# Mutating a minibinder against a restriction-modification specificity protein

The target is a type I restriction modification DNA specificity domain-containing protein from Lachnospiraceae, possibly a single domain of it, and the binder has 68 residues.

Target: MGHLINERKESITLTNEDANVNYIGLENIEARTGRVVSFLPKQGDEIKSTCKCFYKGDILYGRLRPNLNKVYYNDRFNEGVCTTEILVLTPILDMVNPIYLSELLRTEIINKRIAALIKGAALPRVAMSDLKQLLLPIPSLQKQNDIAKEILKKRKELEEHIRLAQQIPIDIDTYITTTYR

Starting binder: RPLTINVIRRRRRDEDLEAELRRLLKKYKSEMTKNQAETFEEFFYLFMESDDDDDGGEDEEIYFYNLN

Predicted starting complex, target first:
Amino acid sequence: MGHLINERKESITLTNEDANVNYIGLENIEARTGRVVSFLPKQGDEIKSTCKCFYKGDILYGRLRPNLNKVYYNDRFNEGVCTTEILVLTPILDMVNPIYLSELLRTEIINKRIAALIKGAALPRVAMSDLKQLLLPIPSLQKQNDIAKEILKKRKELEEHIRLAQQIPIDIDTYITTTYR
Amino acid sequence: RPLTINVIRRRRRDEDLEAELRRLLKKYKSEMTKNQAETFEEFFYLFMESDDDDDGGEDEEIYFYNLN
Repeated sequence: MGHLINERKESITLTNEDANVNYIGLENIEARTGRVVSFLPKQGDEIKSTCKCFYKGDILYGRLRPNLNKVYYNDRFNEGVCTTEILVLTPILDMVNPIYLSELLRTEIINKRIAALIKGAALPRVAMSDLKQLLLPIPSLQKQNDIAKEILKKRKELEEHIRLAQQIPIDIDTYITTTYR
Repeated sequence: RPLTINVIRRRRRDEDLEAELRRLLKKYKSEMTKNQAETFEEFFYLFMESDDDDDGGEDEEIYFYNLN
């Protein structure tokens, strides 16, 4: 049934001949914001296990301990690979706006519903079949597009506030060091 | 096991949201898991109680789909 998404099942094992690989692990997806953080390209031999492939437009859903709320919509990398602890979702664009869907999956409501499906395990993992059970509110595509525009506006504000906050420690360092000239 | 539920918010009607929710849950009872019903209920109230402005005065429609 792929009414809203398909799973991308493409995999690869990298070698030392693969350089500057766009690798996304769970540590690279910021909880609750879906921002990519602490990203550095990797050499292929640094990645010792099979990876899943992803491309621009995919949603990377962190399946391990879903309460961590790690969902990333990839509009940044043309291609890359990720840990098998991520489900790679390909939105069906006739049905869903990817930005709307990724933010919906990141909501506390959906996060709680997913957690309820997989309770009881020490290392709970979401399967694709668990995700396929989710019942999601899907307005018209035009309404989704309007919502996505507002989301993007808010996300742009988020990035600017982060940039400004990151500048403050730099300004303090500069102030102190110039004070001793 | 596709599941599709159509919900309409009537702008000018006096609505008993609890009765409408019960009607929809009863209508789809055999097609929903407990988790799906709980998810539907939470979003149902969010959608029906939304003050999103629709200056056109038109009923607003939303569908619920599973990802399946």

The site includes a helical face of the target, bearing Leu104, Ile109, Ile110 and Arg113, and a largely hydrophobic stretch from Leu134 to Pro139. The binder lays its second helix against the helical face and pairs its second strand with that stretch, while its ends lie near the target's N-terminus.

All structures here are computer models, and every effect on binding is predicted from them rather than measured. Each design is compared with the reference, the best binder so far.

## Design 1: Asn68Gln

The binder's last residue, Asn68, packs against target Lys132 and shares a backbone hydrogen bond with it. What does a longer amide do?

Prediction: The mutation is predicted to be neutral. Gln68 keeps both interactions and reaches target His3, apparently to little effect. The reference stands.

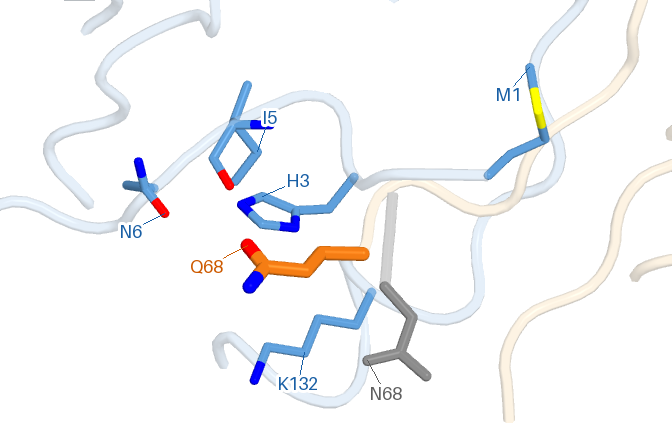
Asn68Gln near target His3 and Lys132, with the old side chain gray, the new one orange and target residues blue. Dashes in these pictures mark polar contacts in a single prediction; the text follows the consensus of the predictions, so the two can differ.

## Design 2: Pro2Arg

Binder Pro2 sits in a loop against target Met1 and His3. How does a flexible, charged arginine compare?

Prediction: No real change in stability is expected, so proline stays. Arg2 packs on target Gly2 and His3 and hydrogen-bonds to His3, but contacts between flexible chain ends may be worth little.

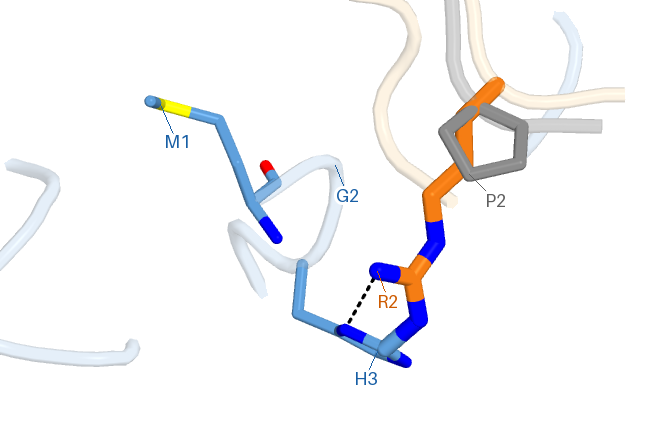
Pro2Arg beside target Met1, Gly2 and His3.

## Design 3: Phe64Ala

Phe64, on the binder's strand, covers target Leu135, Leu136 and Pro137. What happens when it shrinks to alanine?

Prediction: This is predicted to destabilize the complex, and it is dropped. The binder cannot be placed reliably, so its new contacts are unknown. A methyl group probably leaves too much of this hydrophobic patch uncovered.

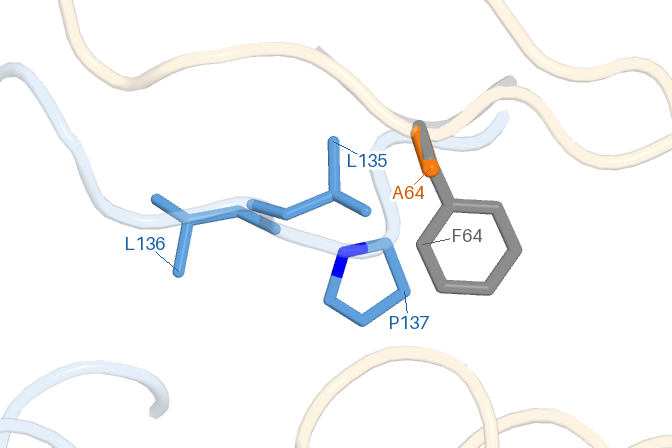
Phe64Ala with target Leu135, Leu136 and Pro137.

## Design 4: Tyr65Phe

Tyr65, also on the strand, packs against target Leu4, Met95 and Ile138, and its backbone bonds to Leu136. Does its hydroxyl matter?

Prediction: Removing it is predicted to be neutral. Phe65 makes the same contacts, suggesting that the hydroxyl contributes little. The reference is unchanged.

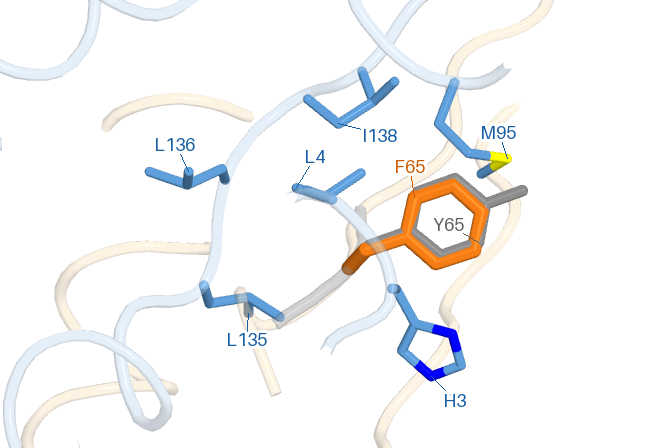
Tyr65Phe among target Leu4, Met95, Leu136 and Ile138.

## Design 5: Tyr63Phe

Binder Tyr63 meets the target through a backbone hydrogen bond with Ile138. What does the same substitution do here?

Prediction: The complex is predicted to be about as stable as before, and tyrosine remains. Phe63 preserves the bond, which does not involve the hydroxyl.

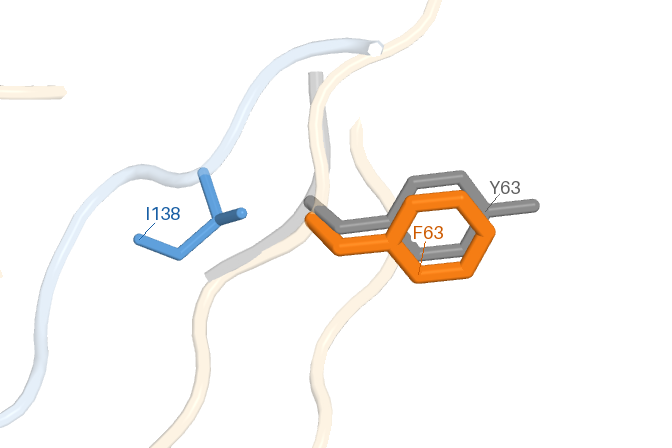
Tyr63Phe next to target Ile138.

## Design 6: Tyr65Lys

What if the ring of binder Tyr65, lying on target Leu4, Met95 and Ile138, gives way to lysine?

Prediction: The exchange is predicted to be neutral and is not kept. Lys65 loses Met95 but retains Leu4, Ile138 and the backbone bond to Leu136. Its hydrocarbon stem may stand in for the ring.

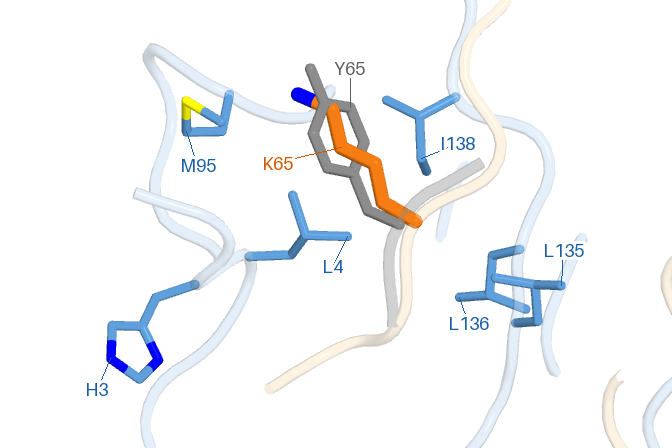
Tyr65Lys with target Leu4, Met95, Leu136 and Ile138.

## Design 7: Gln36Glu

On the binder's helix, Gln36 hydrogen-bonds to the backbone of target Gln133 and packs on Leu135. How does an acid of the same shape fare?

Prediction: Glutamate is predicted to be deleterious, so Gln36 stays. No dependable binding arrangement emerges. Charged glutamate cannot donate a hydrogen bond as the amide can, and it may be costly to bury beside Leu135.

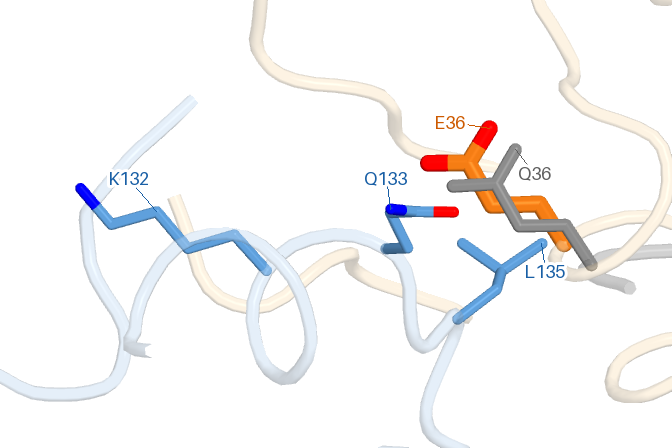
Gln36Glu near target Gln133 and Leu135.

## Design 8: Asn66Leu

Asn66, on the binder's strand, only grazes the target around His3, Leu4 and Lys132 through Leu135. What is the effect of leucine?

Prediction: Leucine is predicted to stabilize the complex, and this design becomes the reference. Leu66 packs on target Leu135. That nonpolar contact seems to outweigh the loss of a backbone bond between binder Leu67 and target Lys132.

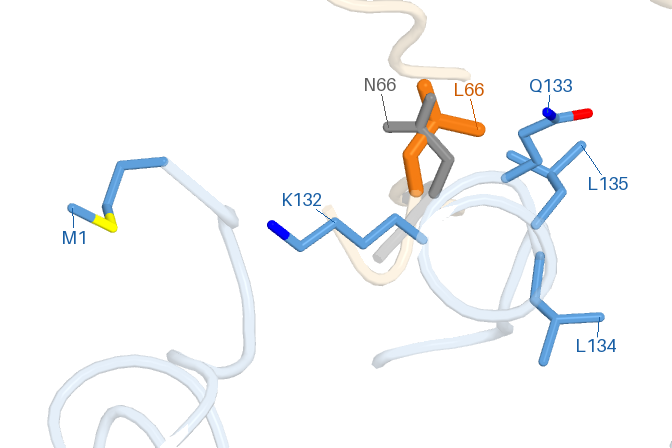
Asn66Leu beside target Lys132, Gln133, Leu134 and Leu135.

## Design 9: Leu66Ile

Binder Leu66 now rests on target Leu135. What does its isomer do there?

Prediction: Isoleucine is predicted to destabilize the complex, and leucine is retained. Ile66 only brushes target Gln133, Leu134 and Leu135, and binder Leu3 also loses touch with Leu135. Branching nearer the backbone probably spoils the fit, so hydrophobicity alone seems insufficient.

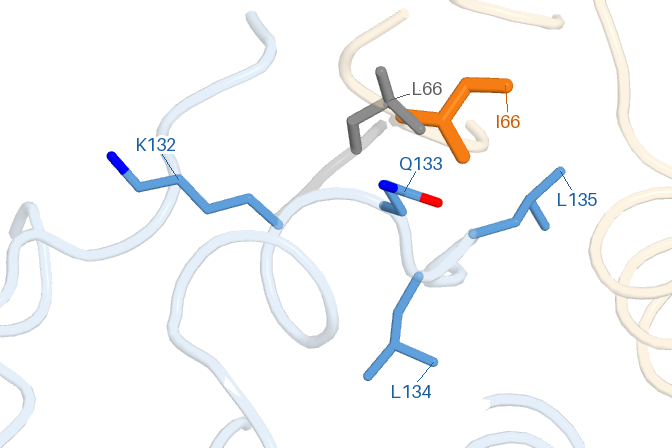
Leu66Ile with target Gln133, Leu134 and Leu135.

## Design 10: Phe43His

From the binder's helix, Phe43 packs among target Leu104, Ile109, Ile110 and Pro137. How does histidine's ring compare?

Prediction: The mutation is predicted to be strongly deleterious and is discarded. The modelled binding position becomes too uncertain to interpret. A smaller, polar ring likely fills this hydrophobic pocket poorly and finds no partners for its nitrogens.

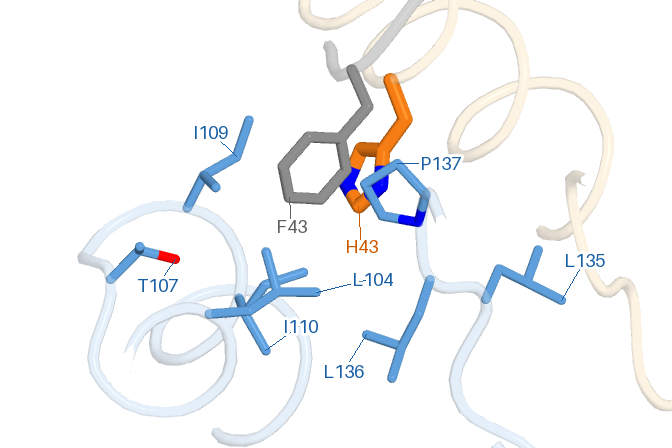
Phe43His among target Leu104, Ile109, Ile110 and Pro137.

## Design 11: Leu67Asn

In the binder's tail, Leu67 packs on target Leu4, Ile5, Leu101, Leu131, Lys132, Leu134 and Leu136, with backbone bonds to Leu4 and Leu134. What follows from making it polar?

Prediction: Asparagine is predicted to be neutral, leaving Leu67 in the reference. Asn67 gives up those interactions and hydrogen-bonds to the backbone of Lys132. Binder Thr39 gains contact with target Leu135, but other contacts disappear, including the backbone bond from binder Tyr65 to Leu136. The contacts do not explain why so little changes overall.

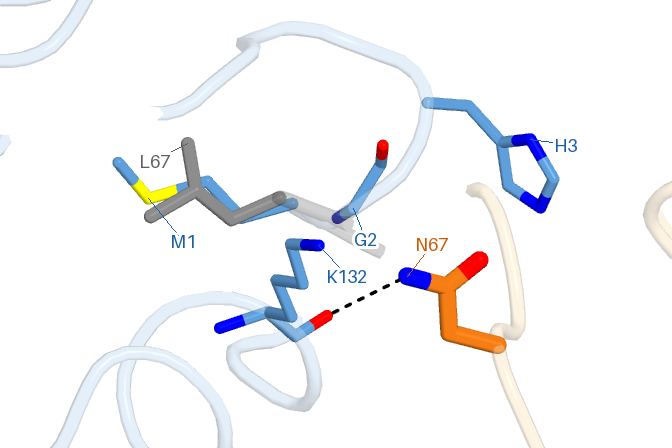
Leu67Asn near target His3 and Lys132, with the old binder laid onto the new pose.

## Design 12: Phe43Ile

Binder Phe43 occupies the pocket of target Leu104, Ile109, Ile110 and Pro137. What happens with an aliphatic side chain?

Prediction: The change is predicted to destabilize the complex, so phenylalanine stays. Ile43 touches Ile109 and Pro137 but no longer Leu104 or Ile110, although binder Leu46 and Phe47 pick up nearby contacts. Taken with histidine's larger predicted penalty, this suggests the pocket needs both bulk and nonpolar character.

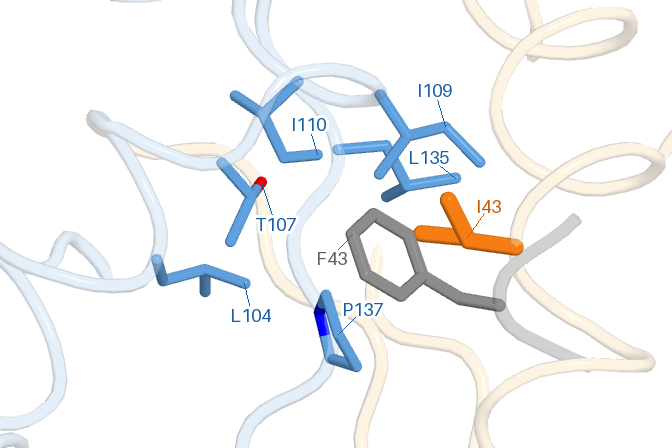
Phe43Ile with target Leu104, Ile109, Ile110 and Pro137.

## Design 13: Tyr63Arg

Binder Tyr63 contacts target Ile138 through its backbone. What does arginine do at this strand position?

Prediction: Arginine is predicted to be deleterious and is not adopted. The backbone bond survives, but neighboring binder Ile62 loses its packing on Ile138. Since phenylalanine was tolerated, an aromatic ring may help position the strand, though the direct contacts cannot establish that.

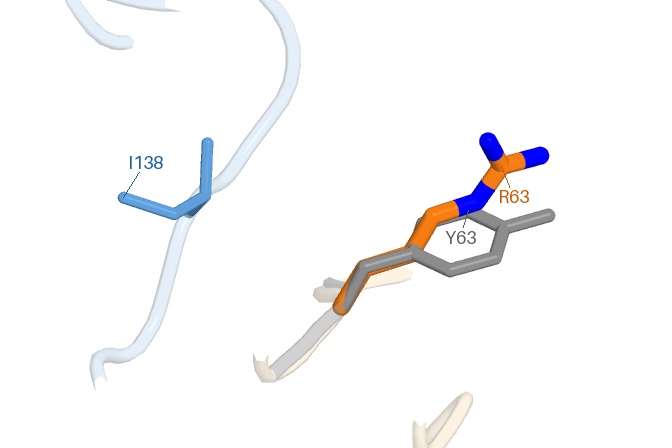
Tyr63Arg next to target Ile138.

## Design 14: Tyr65Arg

In the current reference, binder Tyr65 packs on target His3, Leu4, Met95 and Ile138 and pairs with the backbone of Leu136. How does arginine fare here?

Prediction: The mutation is predicted to be beneficial and is carried forward with Leu66. Arg65 keeps the Leu136 bond but packs only on Ile138, while binder Asn68 gains a backbone hydrogen bond to target His3. These contacts offer no clear explanation. Charge alone is a doubtful one, since lysine was predicted to be neutral, albeit before Leu66 was introduced.

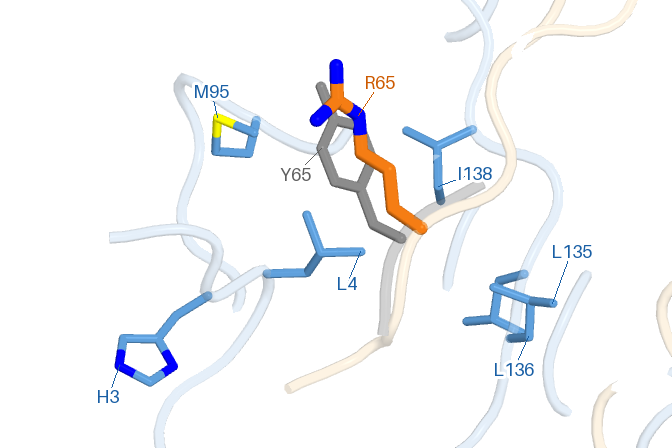
Tyr65Arg among target His3, Leu4, Met95, Leu136 and Ile138.

## Design 15: Ile62Met

Ile62, on the binder's strand, packs against target Pro137 and Pro139. What does an unbranched methionine change?

Prediction: Methionine is predicted to stabilize the complex, giving a new reference. Met62 touches Ile138 as well as both prolines. Its longer, flexible chain probably follows this nonpolar surface better, even though binder Phe64 and Leu67 lose some packing.

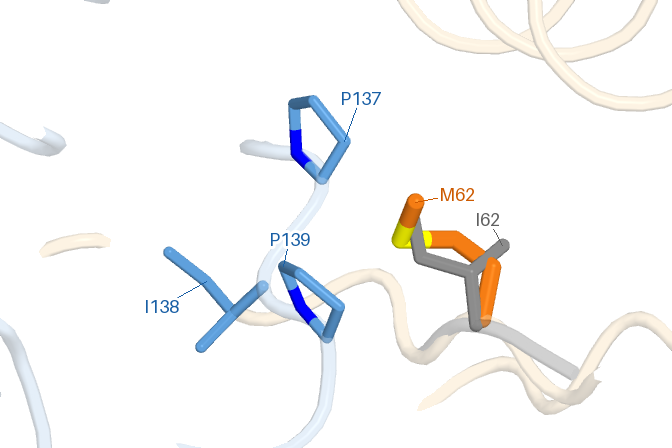
Ile62Met against target Pro137, Ile138 and Pro139.

## What the target wants from a binder

The best design combines Asn66Leu, Tyr65Arg and Ile62Met. It has a confidently modelled interface and is predicted to bind far better than the starting binder.

Final binder: RPLTINVIRRRRRDEDLEAELRRLLKKYKSEMTKNQAETFEEFFYLFMESDDDDDGGEDEEMYFRLLN

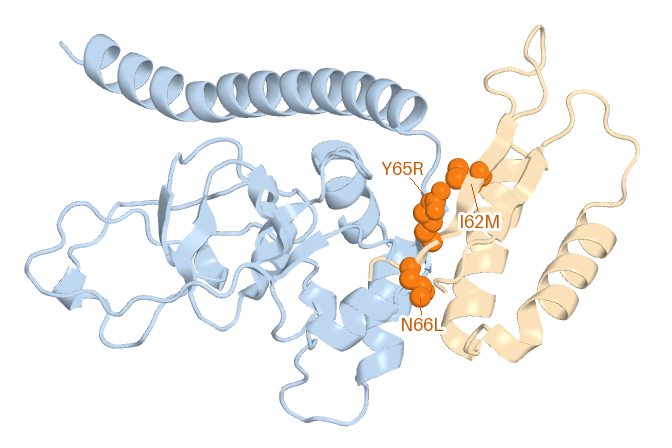
The final complex, with the target pale blue, the binder pale orange and the Met62, Arg65 and Leu66 side chains as orange spheres.

The predictions favor close hydrophobic packing on two adjoining surfaces. Binder position 43 needs a large nonpolar ring for the pocket of target Leu104, Ile109, Ile110 and Pro137. Along target Leu135 to Pro139, the preferred binder residues are methionine at 62, phenylalanine at 64 and leucine at 66, with backbone bonds from 63 and 65 pairing the strands.

Binder position 63 favors an aromatic residue, whereas 65 accepts rings or long basic chains, with arginine favored. Position 36 prefers a neutral amide. Binder Glu38 and Glu42 form salt bridges with target Arg113, but their worth is untested. The mutations tried at binder positions 2, 67 and 68 make little predicted difference, despite the extensive packing of Leu67.

The models argue against a smaller or polar side chain at binder position 43, alanine at 64, an acid at 36, arginine at 63 and isoleucine at 66.